Tuning a nanobody against a DUF6193 protein

The surface this nanobody covers is a stretch of beta strands edged by loops, with exposed tryptophans among small hydrophobic, polar and charged side chains. It belongs to a DUF6193 family natural product biosynthesis protein from an unclassified Amycolatopsis. Every structure and every effect on binding described here comes from computation rather than experiment.

Target sequence: MVLYPEVEAAGTLLAAFRDVLGPDVHLEEMPAWPGRNVVARGRDRSVDTVLGSEKRVFLLQFWARRIHYASGQTADLAAAAGAARDWVAGATPDAMRAAWPFARFGDWADACERGEGVEYMWQQYFAYRDRAPQLVPLRRFIELAMAEPRLRSRYPFTSHGTLGLRPAAEPSPSLGVWVTPGRDGGFRVRGPDREEVRVPDAEAAVARVVSLIG

Starting nanobody: QVQLQESGGGLVQAGGSLRLSCATSTHISSDYAIAWFRQAPGKEREFVAVLIVEADITDYANSVKNRFTISRDNAKNTVYLQMNSLKPEDTAVYYCAAGNWAYFIRGFEEGFNWGQGTQVTVSS

Predicted complex (target, then binder):
């Protein structure tokens, strides 16, 4: 059974997208999975599309600048191509949800459109601080960090029970500060020079992180 | 954000096999890829293998094709790297990384969540 007869006929997924969209959308192919991917690009937006290998599905990822806004999947080539065209042409998350419901533009996309991705992530950490196993030991740190302008302006992430910060919602290197909760209500705080200090509580941890990032 | 823990590294003679595991803290959504990278002393980290989880799309570095196989067990939230016909050149710290599959295509390694690595040493 041929899963993608239109792609085989066109030769590549990019060519199949071109057949649907005509000449006015910039399309390129990335090196991974030759013939089975296509990137639509606009001024500061793009959509990656790849083919599934075992069943008919077009997998889409929607971007603005370097921030990932939404994911989607559909079995319909024209829908995949149309959603990609509309996004790179500047459609809002609301318009995308209305026209292309398979494209999952959610609250993160709305926050990013408003420039509030960092705030959104702190709100998520706060909302789940009593439930998510990786956040429960950090709950008091999270509460205090959100009251500190110099910390709440930085994007939080966690790895192996440790909280780190990076400058913004766009992917970038961390600031080199790491906060690890201890068993006694204290914390270990590591700085960019790899020096680690133990502090007795979350208030001291916040103060130490502020001193390290300036 | 998903947390990753590698295991299964060790010392093995050339021609031998090892299976590395990457346990994830949560169920991995269809948006995600799990990838293995490796870094030998004094060298840059390099791509080894990738799996786009829901679509079962895989790819491999040319240096490991036909010797390494990436696979998953959704019930255990674990991705495996089966390494056969090991060579001394495969000696490295192996890292698993997870994130939206488009970060892999775009090479945005800062967008991945990384494990801490597991050492594989292949003796001649």

Residues are numbered sequentially along each chain, with no antibody numbering scheme. The binder's CDR3 loop lies across target D48, Q61 and W63, and joins CDR2 around target W33. Each variant is compared with the reference, the best design so far, which at first is the starting nanobody.

The first variant combines T58V and R106S. Binder T58 only grazes target W33, while R106 forms a salt bridge with target D48, hydrogen bonds to S46 and rests on W63, though it sits near the like-charged R41. For binding to the target, the pair is predicted to be harmful. No reliable pose emerges. Losing the arginine's polar contacts is a plausible cause, but this variant cannot separate the swaps.

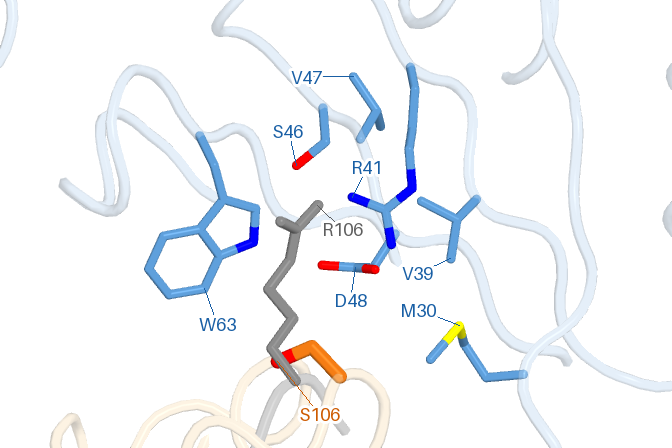
Binder R106S near target R41, S46, D48 and W63, with the old side chain gray, the new one orange and target residues blue. Each close-up shows one of several predicted models, with close polar atoms joined by dashes; some don't hold up in repeat predictions, and the text doesn't count them.

Next come A102P, R106G and F108Y, all in CDR3. Binder A102 nestles against target D48, Q61 and W63, R106 pairs with target D48, and F108 lies on target W63 and R66. In this binder, the swaps reduce predicted binding. The pose is uncertain, though proline and glycine could both alter the loop's shape.

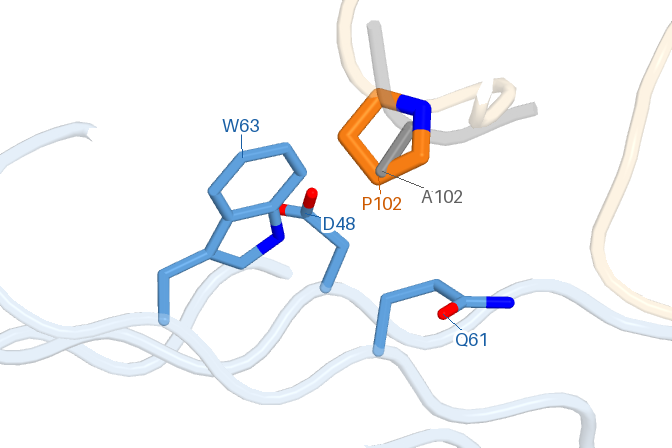
Binder A102P beside target D48, Q61 and W63, with the variant laid onto the reference pose.

A102K alone replaces that alanine against target D48, Q61 and W63 with a long, positive side chain. Once it is in the sequence, affinity is expected to be lower. The lysine cannot be placed with confidence. It might pair with target D48 in principle, but probably lacks the room.

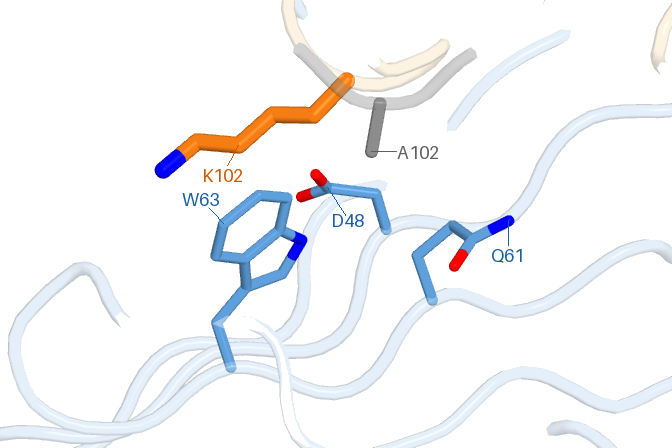
Binder A102K with target D48, Q61 and W63.

Another variant carries I52Y, Y103W and F104N. Binder I52 and F104 both touch target W33, and Y103 leans on target W63. The modelled effect on binding is harmful. With no dependable pose, the cause is a guess: larger rings may crowd the tryptophans, while asparagine gives up hydrophobic surface.

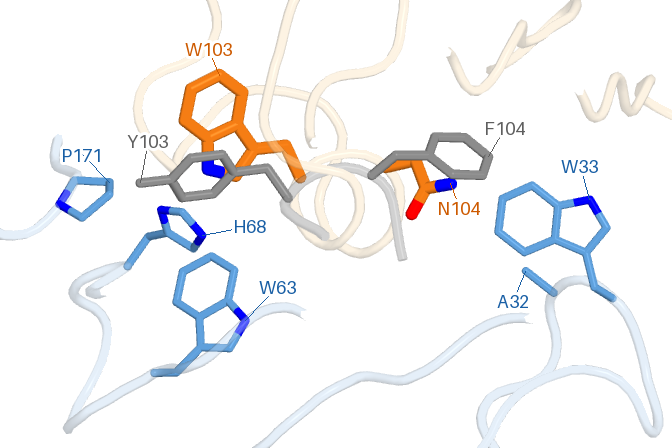
Binder Y103W and F104N overlaid on the reference pose, near target W33, W63 and H68.

F104P and F108S remove two binder rings, the first from target W33 and the second from target W63 and R66. Together they reduce computed binding. The binder finds no convincing placement, perhaps because it loses aromatic packing or because proline distorts CDR3.

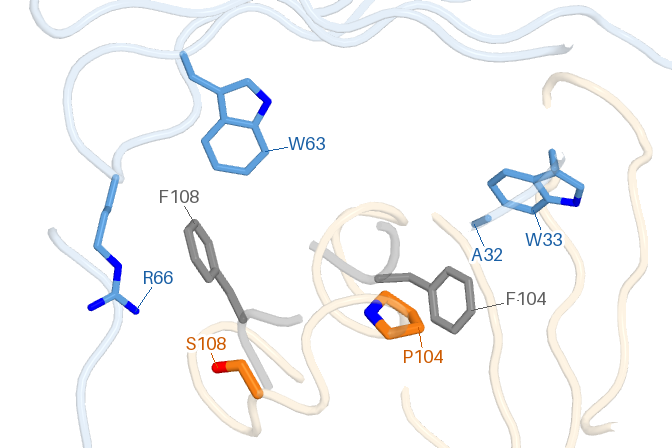
Binder F108S and F104P overlaid on the reference pose, with target W33, W63 and R66.

D59Y, R106Y and E110V each remove a charge. Binder D59 brushes target W33, R106 bridges to target D48, and E110 lies along target P171 and S172. With these swaps in place, predicted affinity is lower. The new contacts are unresolved, but tyrosine cannot reproduce the arginine's salt bridge.

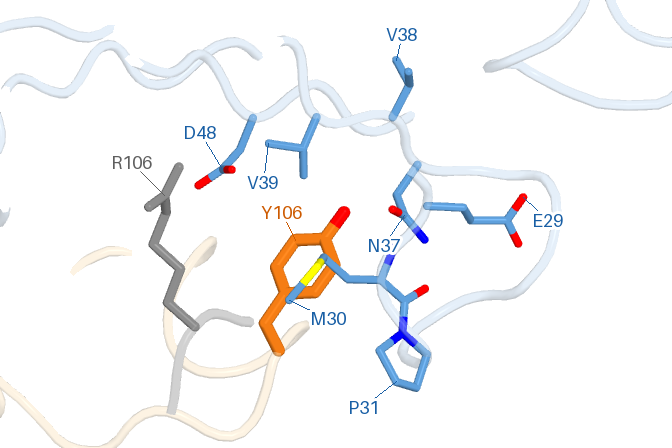
Binder R106Y overlaid on the reference pose, near target M30, N37, V39 and D48.

A102M, Y103I and F108L put flexible or branched hydrophobic side chains at binder positions that all touch target W63. For binding, the set is predicted to be detrimental. Again there is no trustworthy pose. Methionine may be too long, as lysine seems to be, or the missing rings may matter.

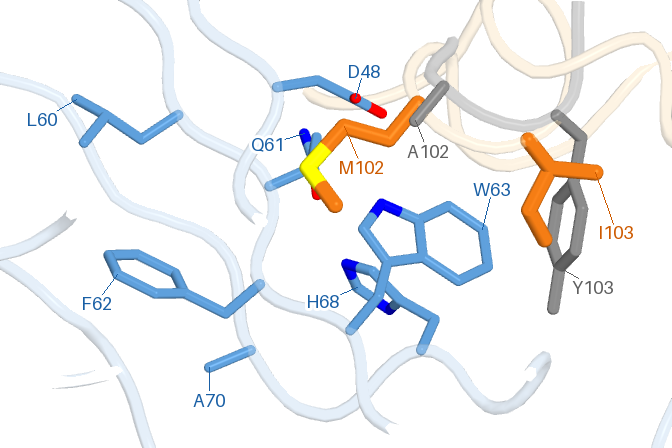
Binder A102M and Y103I overlaid on the reference pose, with target Q61, W63 and H68.

R106S now appears by itself, removing the binder side chain that reaches target S46, D48 and W63. This single swap weakens modelled binding. Although the pose is uncertain, the comparison suggests that the arginine's contacts outweigh any repulsion from target R41.

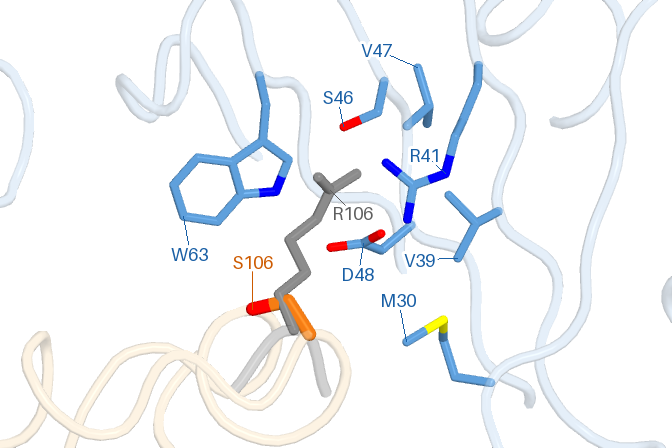
Binder R106S among target R41, S46, D48 and W63.

I52R, W101L and F108D span both loops. Binder I52 touches target W33, W101 covers target D48, V50, L59 and Q61, and F108 meets target W63 and R66. Once they are in, affinity is expected to fall, so the starting nanobody remains the reference. No clear pose results, though placing charges against tryptophans may carry a desolvation cost.

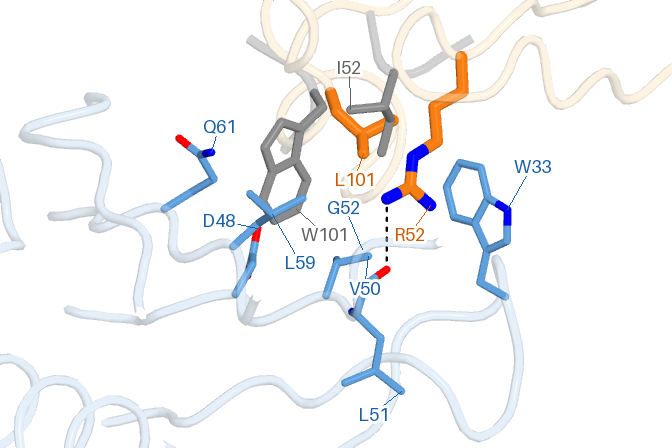
Binder W101L and I52R with target W33, V50, L59 and Q61.

D59E and F108Y lengthen an acid and add a hydroxyl to a ring. Binder D59 skims target W33, and F108 rests on target W63 and R66. For binding to the target, the pair is predicted to be beneficial, and it becomes the reference. Binder E59 still only skims target W33, and Y108 keeps just target R66. Elsewhere, binder A55 gains a backbone-to-backbone hydrogen bond with target S53, and binder D56 and Y103 meet target E54 and H68 respectively. The benefit may come from both loops settling.

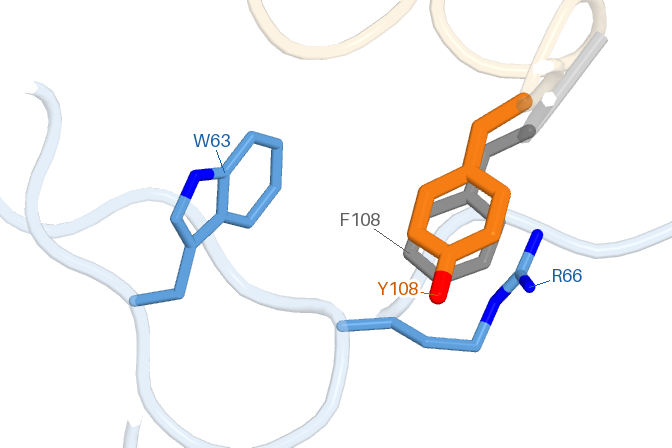
Binder F108Y beside target W63 and R66.

I105L moves a methyl branch on the binder residue touching target M30 and W33. In this binder, it boosts predicted binding and is carried forward. Leucine keeps both partners and also reaches target N37 and D48, suggesting a better fit at the same size. Distant contacts change too, including the loss of binder L4's backbone hydrogen bond to target H160.

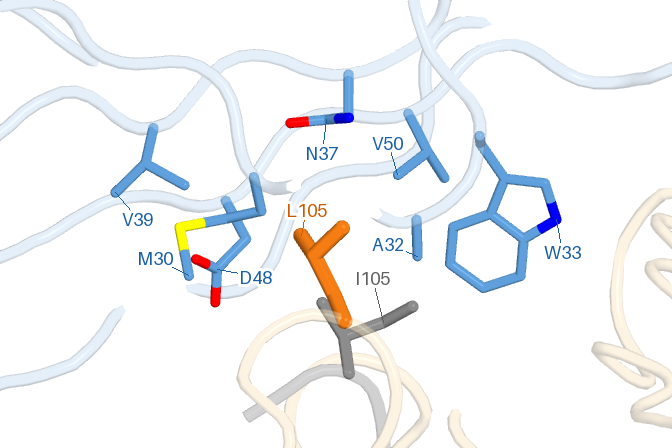
Binder I105L with target M30, W33, N37 and D48.

I52Y, E54L and I57L all fall in CDR2. In the reference, binder I52 touches target W33, E54 grazes target Q73, and I57 sits on target W33, L51 and G52. With all three in the sequence, computed affinity is far lower. Binder Y52 and L57 both touch target W33, while L54 contacts target V50, G52 and L59 and hydrogen bonds to S53. Some contacts from position 57 and the binder's N-terminus disappear, but the contacts do not readily explain so large a drop.

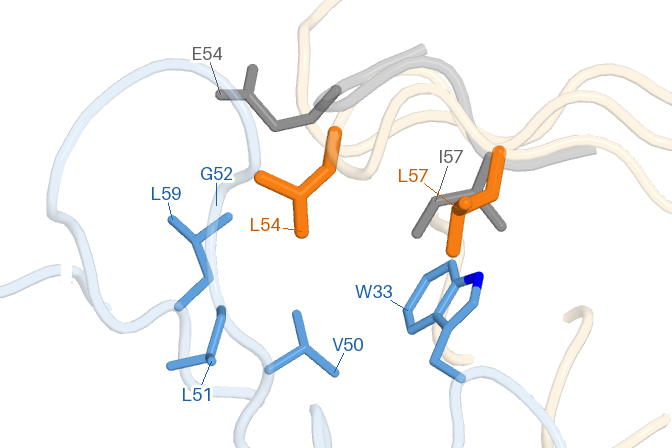
Binder I57L and E54L near target W33, V50, G52 and L59, with the old binder laid onto the new pose.

E59F and L105F introduce two rings. Binder E59 now rests on target W33, and L105 touches target M30, W33, N37 and D48. The predicted effect on binding is unfavorable, and the reference stands. Both phenylalanines keep those partners, and F105 adds target V50. However, binder D31 loses its hydrogen bond to target S71, and binder N100 leaves target Q61 and W63, so the added bulk may displace other parts of the interface.

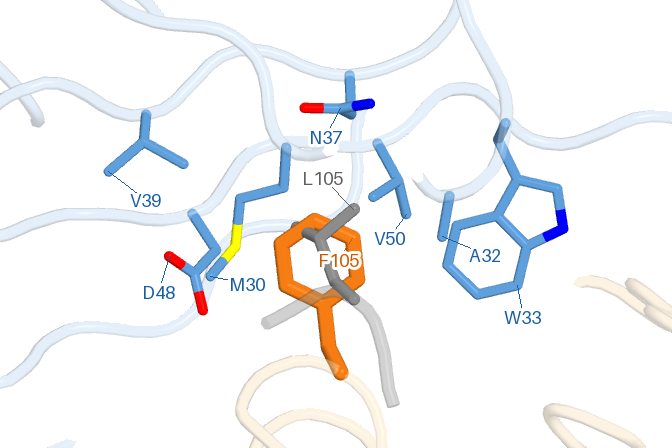
Binder L105F with target M30, W33, N37, D48 and V50.

W101V, E110D and G111N return to CDR3. Binder W101 spreads over target D48 to V50 and L59 to Q61, while E110 and G111 have no steady partners in the reference. Together the swaps strengthen modelled binding, and all are kept. The pose shifts. Binder V101 lightly touches target L59 and Q61, D110 brushes target P171's neighbor P173, and N111 lies on target P171 and S172, hydrogen bonding to the latter's backbone. Binder E54 replaces D31 as the salt bridge partner of target R104. A smaller residue at 101 may permit this reseating, although the earlier variant containing W101L suggests that shrinking it is no guarantee.

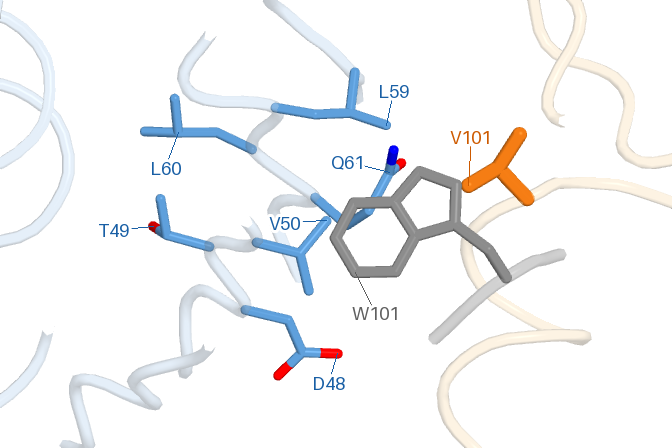
Binder W101V over target D48, V50, L59 and Q61.

I57S and T58K make CDR2 more polar. Binder I57 now lies against target G52, V57 and L59, and T58 makes a backbone hydrogen bond to target S53. Once both are in, affinity is expected to be higher, and the variant becomes the reference. Binder S57 stays on target G52 and hydrogen bonds to the backbone of S53, K58 preserves the existing bond, and binder V50 and F104 gain contact with target W33. Serine plausibly suits the loop's exposed backbone, though neither swap is tested alone.

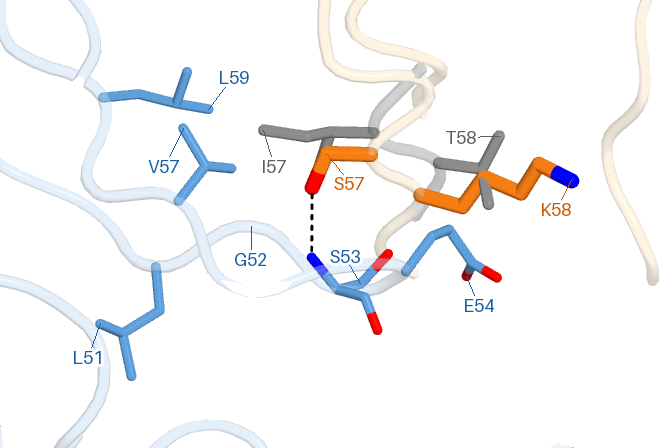
Binder I57S and T58K with target G52, S53, V57 and L59.

That variant is the best overall, with predicted binding far better than at the start. It carries I57S, T58K, D59E, W101V, I105L, F108Y, E110D and G111N.

Final nanobody: QVQLQESGGGLVQAGGSLRLSCATSTHISSDYAIAWFRQAPGKEREFVAVLIVEADSKEYANSVKNRFTISRDNAKNTVYLQMNSLKPEDTAVYYCAAGNVAYFLRGYEDNFNWGQGTQVTVSS

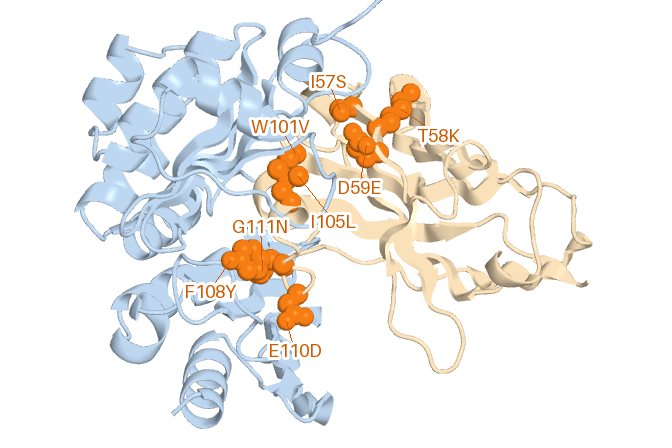
The final complex, with the target pale blue, the binder pale orange and side chains that differ from the start as orange spheres.

The predictions favor a binder that surrounds both target tryptophans. Binder V50, I52, F104 and L105 give target W33 hydrophobic company, with leucine preferred to isoleucine at 105. Target W63 takes a small residue at binder 102, rings at 103 and 108, and an arginine at 106 that also reaches target D48 and S46.

Around the rim, the favored contacts are polar: binder E54 and E59 pair with target R104 and R36, while binder S57 and N111 hydrogen bond to the backbone at target S53 and S172. The clearest things to avoid, each tested alone, are lysine at binder 102 and serine in place of R106. Combined swaps also argue, less directly, against stripping the rings from binder 103, 104 and 108 or adding hydrophobic bulk around target W33.